# A helical minibinder against a DUF2513 protein

The starting design was an 84-residue minibinder that laid its first two helices against several strands and adjoining loops of its target, a DUF2513 domain-containing protein from Bradyrhizobium. All structures and outcomes here came from computation, with no measurement of affinity.

Target sequence: MKRNLDLIRRMMQALEQNSDLNGRSSHSCYASELFELPDHSDDELAYNLMQILDEGWLEGEYVEVSGNFIVKRLTADGHDFIDSTKDPDRWEKAKSMAKTASGESLRFVLEAAKGLARAELAKWMGGMLP

Starting binder: MDAKEERILKELEKLFEFLQIRYDKRGNKMSKEEVRKIVRRAAKNLAKKYGISVEEARDYMKEFLKLVGTSDDLYEIIKDILDE

In silico complex, binder last:
Amino acid sequence: MKRNLDLIRRMMQALEQNSDLNGRSSHSCYASELFELPDHSDDELAYNLMQILDEGWLEGEYVEVSGNFIVKRLTADGHDFIDSTKDPDRWEKAKSMAKTASGESLRFVLEAAKGLARAELAKWMGGMLP
Amino acid sequence: MDAKEERILKELEKLFEFLQIRYDKRGNKMSKEEVRKIVRRAAKNLAKKYGISVEEARDYMKEFLKLVGTSDDLYEIIKDILDE
Repeated sequence: MKRNLDLIRRMMQALEQNSDLNGRSSHSCYASELFELPDHSDDELAYNLMQILDEGWLEGEYVEVSGNFIVKRLTADGHDFIDSTKDPDRWEKAKSMAKTASGESLRFVLEAAKGLARAELAKWMGGMLP
Repeated sequence: MDAKEERILKELEKLFEFLQIRYDKRGNKMSKEEVRKIVRRAAKNLAKKYGISVEEARDYMKEFLKLVGTSDDLYEIIKDILDE
């Protein structure tokens, strides 16, 4: 099953909105139970959630035996991903930049998004100087 | 207890906690058939992961259930399934 970059972005945004994921308790559930994304199967959500866990963006684990996840909170890196990819135009540019590299890496998309954010800040700062 | 058995018991702890959490949230709406599907899948996955037979995996589940238990209603459902 292939990674779905747009789905991963939507899943990360949904995780940020889930106030139960506060790091004080663990939550054990199927992937489809964490998200209101009915157009995506539990299998697809689970596969992409494993990618999110592999990147270290969400504190948790996949439980192979029962097929559920145990999740606690977004990590600092997870929040950085969300903040860097919040703007849809920046997201599309970052994905386009990633396609010029061999393969579409989540890490490369994130670094491209961060670079675009820094460039936007530099323009703003430069516009303030005489 | 050897390292393999300890890993199996940790897997079973996660499984039975998952079943208990779902039971607590859903109560009587959690059907025996739903529990059967979870238990059967877990036995197959445990067997595959640790290179044991499905029957051995079910035996580990039976022993874990006896030693640790669950709430009374869920206990009887799981016991009936494992005795099938």

On binder helix 1, Phe18 rested against the target's Ser28, Cys29, Tyr30, Ser66 and Asn68. Binder Arg22 lay on target Tyr30 and formed a salt bridge with Glu33, while binder Lys14 paired with target Glu61 and touched Val63. The target's loop residue Val65 met binder Glu11 from helix 1 and Ala42 and Asn45 from helix 2. Asn45 also hydrogen-bonded to that loop's backbone, and binder Lys49 paired with target Glu64.

Each variant carried mutations in the binder and was compared with the baseline, the best design up to that point.

## Helix 1 and the target's strands

E13D ranked worse than the starting design. Binder Glu13 had no steady target contact, yet the variant could not be placed confidently. The contacts did not explain this, although aspartate is generally a poorer helix former.

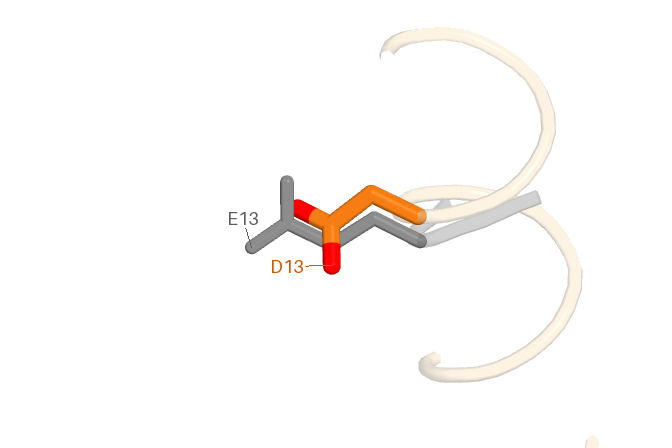
E13D, with the old side chain gray and the new one orange; target residues, blue in these close-ups, are too distant to appear here. The close-ups each come from a single predicted structure, whose polar contacts are dashed; the description keeps to bonds found in a majority of the models.

K14N with F18Q had a negative predicted effect, and the binder's position became uncertain. Asparagine lacked the charge that Lys14 had offered target Glu61, and glutamine replaced the ring beside target Tyr30 with a polar amide. Either loss could have mattered.

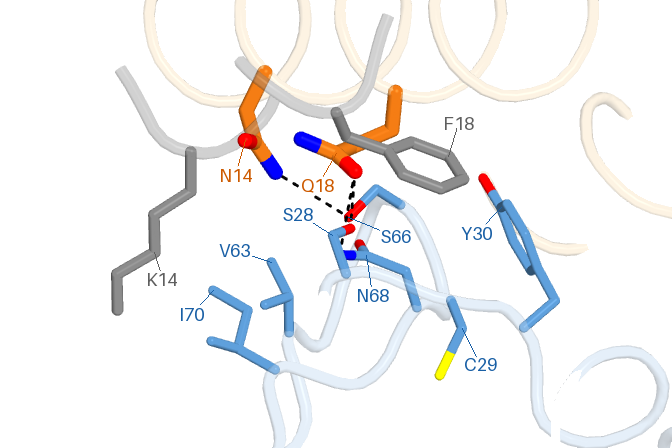
K14N and F18Q with target Ser28, Tyr30, Val63, Ser66 and Asn68.

F18L with A42M was strongly disfavored by the calculation. No reliable complex emerged. Leucine was greasy but lacked the flat face of Phe18, and methionine may have crowded target Val65, which the small Ala42 had touched.

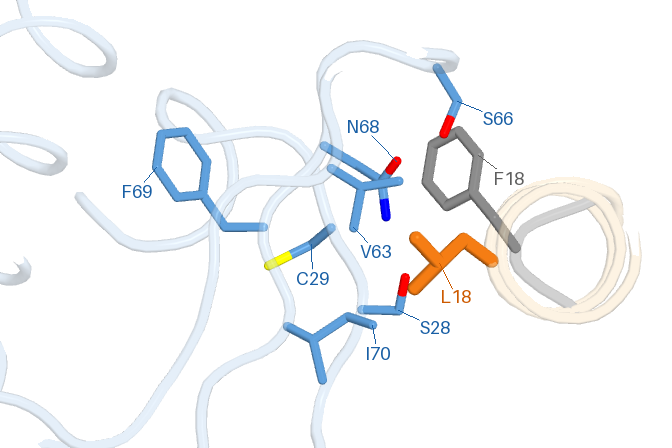
F18L with target Ser28, Cys29, Ser66 and Asn68.

E17R, F18W and I38R together were predicted to improve binding, and this variant became the baseline. Binder Trp18 kept most of phenylalanine's partners and added a hydrogen bond to target Tyr30, as an indole ring can. Where Ile38 had only grazed Tyr30, Arg38 lay against it and paired with target Asp42. Position 17 had no steady contact before or after.

The binder also shifted. Its Leu15 reached target Ser66, Met30 met Tyr30 and Arg41 paired with Asp43, while Lys14 left Glu61 and Val63. No single mutation could be credited.

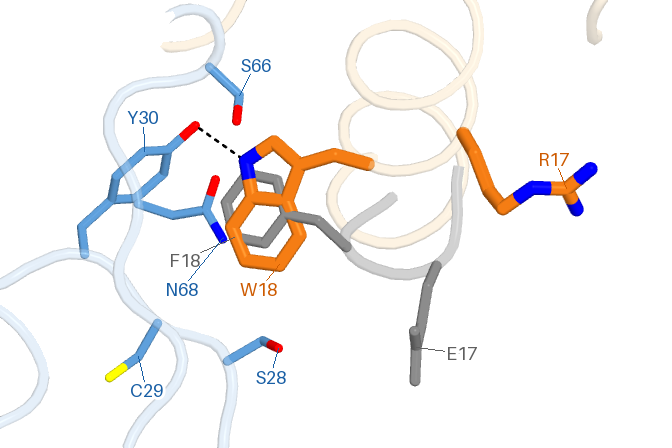
F18W and E17R with target Ser28, Cys29, Tyr30, Ser66 and Asn68.

Combining L15F, W18N and R22H ranked far worse and left the docking unresolved. Asparagine removed the broad ring at position 18, and the shorter, mostly neutral histidine was a poor substitute for Arg22 opposite target Glu33. Phenylalanine also added bulk where Leu15 had met target Val65 and Ser66.

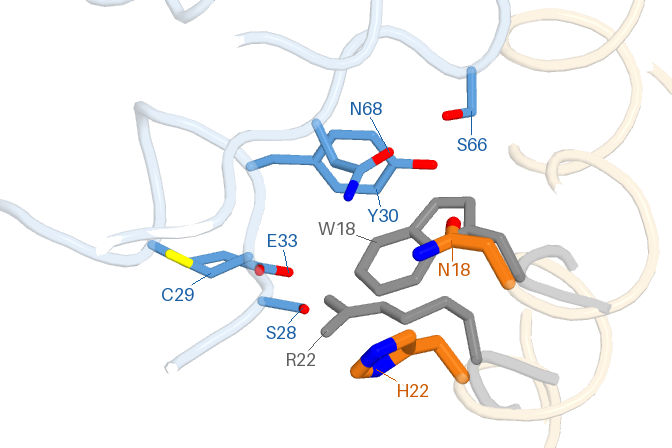
W18N and R22H with target Ser28, Tyr30, Glu33 and Asn68.

## The two helices around target Val65

For L15M with R41K, the predicted effect was strongly negative, with no trustworthy placement. Both mutations were conservative, but methionine is more flexible than the leucine that had touched target Val65 and Ser66, and lysine may not have reproduced Arg41's salt bridge to target Asp43.

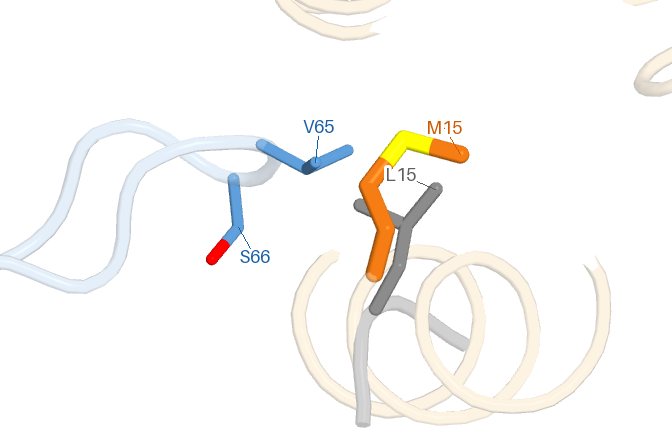
L15M with target Val65 and Ser66.

L46I alone was predicted to impair binding severely. Binder Leu46 had leaned on target Val65, whereas its isomer gave no dependable pose. Isoleucine branches closer to the backbone, so shape probably mattered here as well as hydrophobicity.

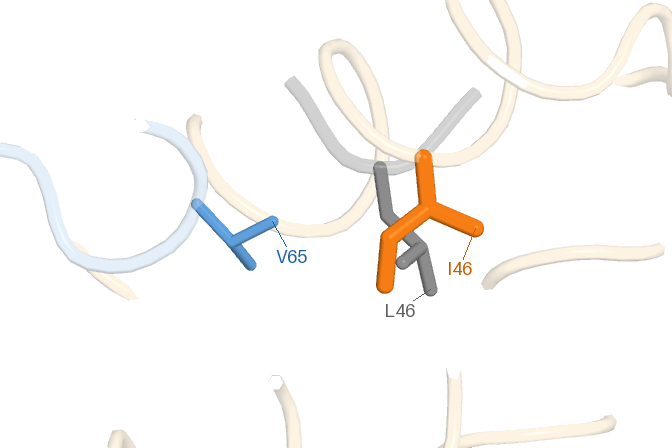
L46I with target Val65.

The calculation heavily disfavored E11G. Although charged, binder Glu11 had served as a packing surface for target Val65. Glycine removed that surface and may have loosened helix 1, either of which could account for the uncertain complex.

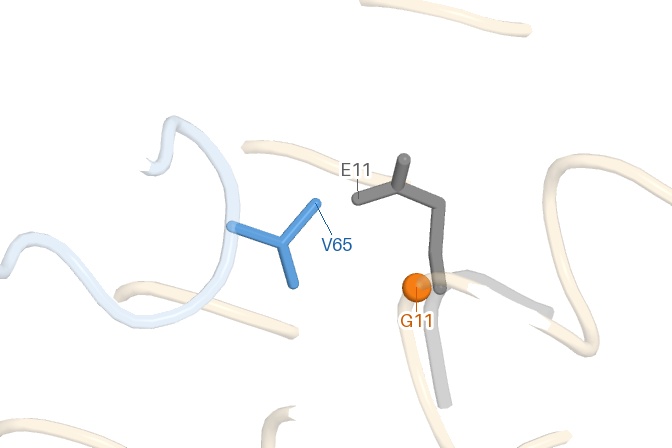
E11G with target Val65.

K49F ranked much worse. Binder Lys49 had both lain along target Glu64 and formed a salt bridge with it. Phenylalanine offered that acid no countercharge, a likely reason why the prediction lost confidence in the pose.

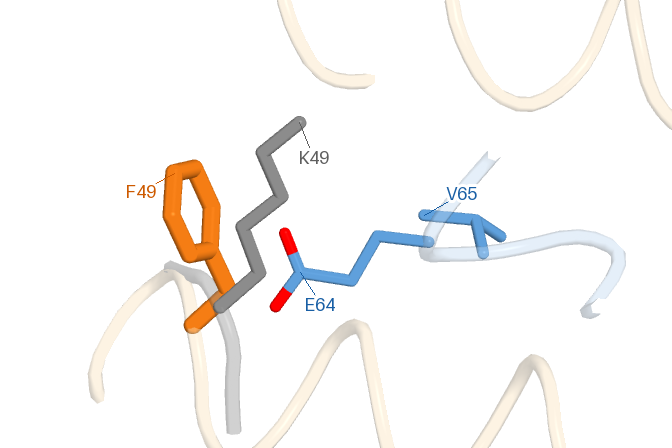
K49F with target Glu64 and Val65.

R22W with A42V had a large negative predicted effect, and no clear binding mode remained. Tryptophan might have covered target Tyr30 as Arg22 had, but could not replace the salt bridge to Glu33. Valine meanwhile put a branched side chain where alanine had fitted against target Val65.

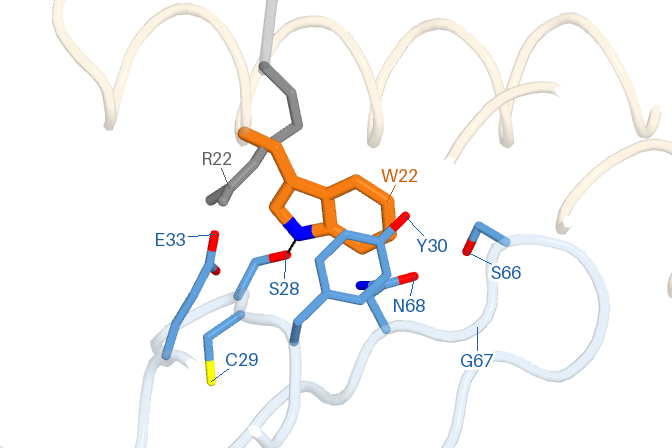
R22W with target Ser28, Tyr30, Glu33 and Asn68.

R38E, R41W and N45D were together predicted to impair binding greatly, and the binder could not be located reliably. The arginines that had paired with target Asp42 and Asp43 were gone, and two new acids faced an acidic surface. Aspartate also lacked the amide donor with which Asn45 had presumably bonded to the backbone of target Glu64 and Val65.

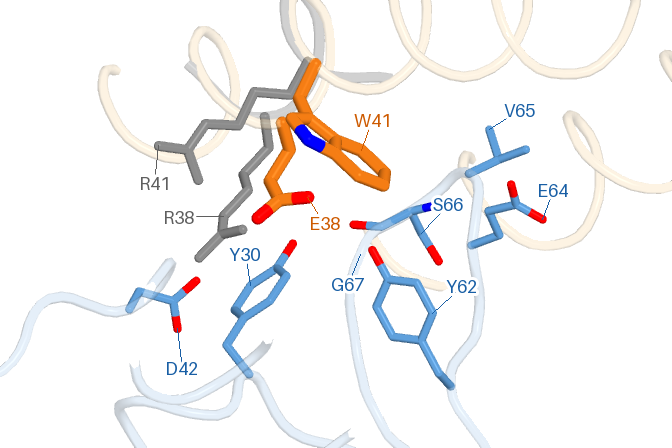
R38E and R41W with target Tyr30, Asp42, Glu64, Val65 and Ser66.

The variant carrying L15Y, K29F and A42G also ranked far worse. Its pose was doubtful. Tyrosine enlarged one binder neighbor of target Val65 while glycine stripped the methyl group from another, plausibly spoiling the fit. Binder Lys29 had made no steady contact, so the contacts said nothing about K29F.

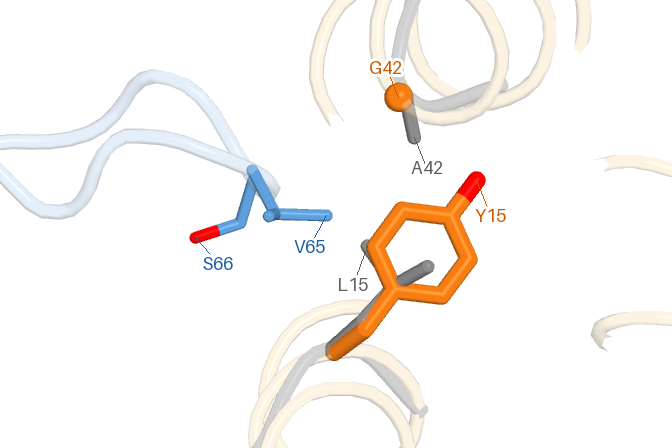
L15Y and A42G with target Val65 and Ser66.

## The binder's periphery and the target's loops

K25Q with L67E was favored by the calculation and became the baseline. Neither position, on helices 1 and 3 respectively, touched the target steadily before or after. Binder Asn28 did gain a hydrogen bond to target Glu33, so the benefit may have been indirect, but the contacts could not assign it to either mutation.

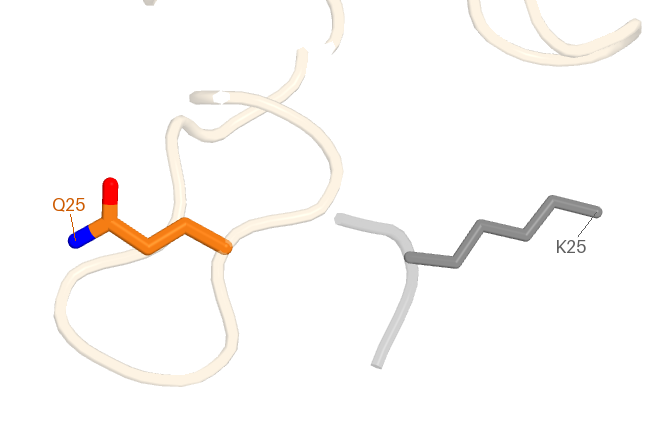
K25Q, with no target residue near enough to be drawn.

A42E on its own had a strongly negative predicted effect and gave no credible docking. It placed a long, charged side chain where binder Ala42 had met the nonpolar target Val65. Alongside the variants containing methionine, valine or glycine here, this suggested a snug space suited to a methyl group.

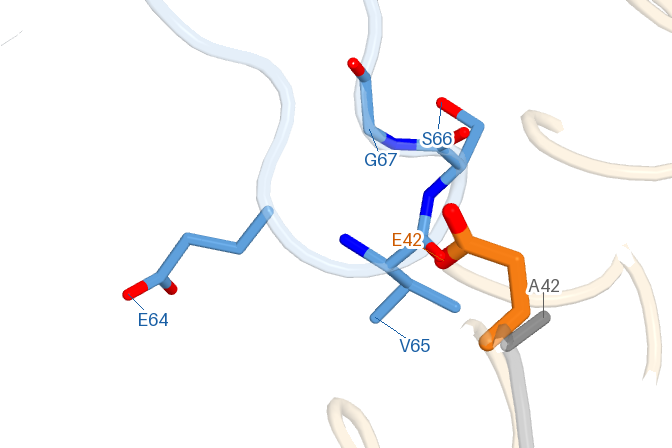
A42E with target Glu64, Val65, Ser66 and Gly67.

M30L ranked far below the baseline. Met30, in a binder loop, had only brushed target Tyr30, yet with leucine the placement became unreliable. So light a contact did not explain so large an effect.

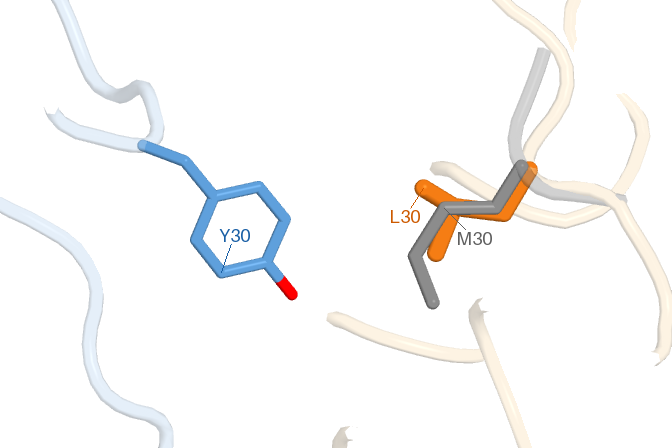
M30L with target Tyr30.

R38L was predicted to improve binding greatly and was carried forward. Binder Arg38 had lain on target Tyr30 and paired with Asp42, whereas Leu38 gave up both and settled against Ser66. The binder moved, so that its Lys14 regained target Val63, and Arg17, previously without a steady partner, paired with Glu61 and touched Ile70. Binder Leu15 and Trp18 lost their packing against Ser66, and Trp18 lost its hydrogen bond to Tyr30.

The shorter, neutral side chain probably let helix 1 sit better on the strands, outweighing the lost salt bridge. Hydrophobicity may not have been the whole reason, since the starting design, with isoleucine here, had sat differently.

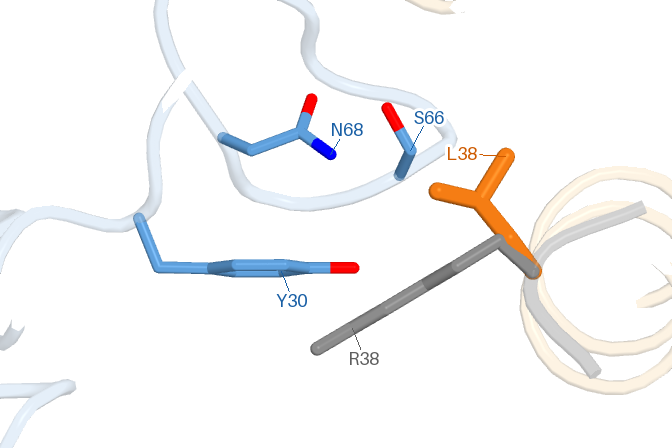
R38L with target Tyr30, Ser66 and Asn68.

L15W was strongly disfavored, although it could still be placed on the target. Binder Leu15 had only skimmed target Val63, Val65 and Ser66, while tryptophan pressed on Val65. Binder Lys14 gained a hydrogen bond to the backbone of target Tyr62, Trp18 gained one to Asn68, and Arg22 met Tyr30. However, binder Glu11 lost Val65, Trp18 lost Cys29 and Leu38 lost Ser66. The large ring probably displaced neighbors that had fitted well.

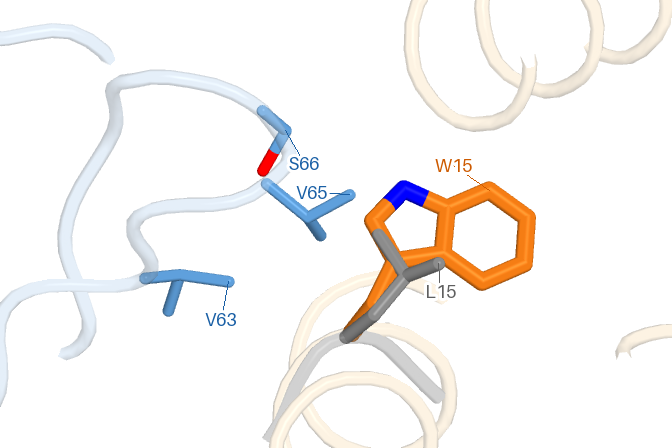
L15W with target Val63, Val65 and Ser66.

## The interface as a whole

The best design was the R38L variant, which differed from the start by E17R, F18W, K25Q, I38L and L67E. It ranked far better than the starting design, and its interface was predicted with confidence.

Final binder: MDAKEERILKELEKLFRWLQIRYDQRGNKMSKEEVRKLVRRAAKNLAKKYGISVEEARDYMKEFLKEVGTSDDLYEIIKDILDE

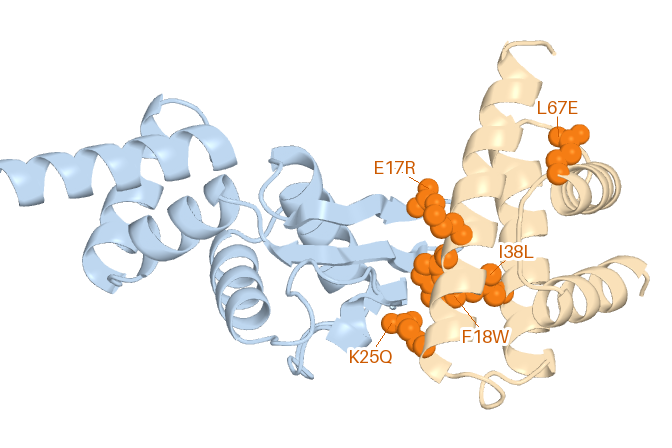
The final complex, with the target pale blue, the binder pale orange and side chains that differ from the start as orange spheres.

The predictions favored a large aromatic residue at binder position 18, although it was never mutated alone. In the final model, Trp18 spread across target Ser28, Cys29, Tyr30, Val63, Asn68, Phe69 and Ile70 and hydrogen-bonded to the backbone of Phe69. Nearby, binder Ile21 covered target Ser26 to Ser28 and Ile70, and Gln25 now hydrogen-bonded to His27 and the backbone of Ser28.

Around the target's Val65 loop, the calculation favored a close fit: alanine at binder position 42, leucines at 15, 38 and 46, a packing side chain at 11, and asparagine at 45 to bond with the backbone. The favored design also set positive charges against target acids, with Arg17 at Glu61, Arg22 at Glu33 and Lys49 at Glu64, though it tolerated binder Glu11 near Glu64.

The predictions argued against smaller side chains at 18, extra bulk at 15, bulk or charge at 42, glycine at 11 and loss of the charge at 49. They also disfavored the mild-looking swaps E13D, M30L and L46I, and preferred leucine to arginine at 38 even at the cost of a salt bridge.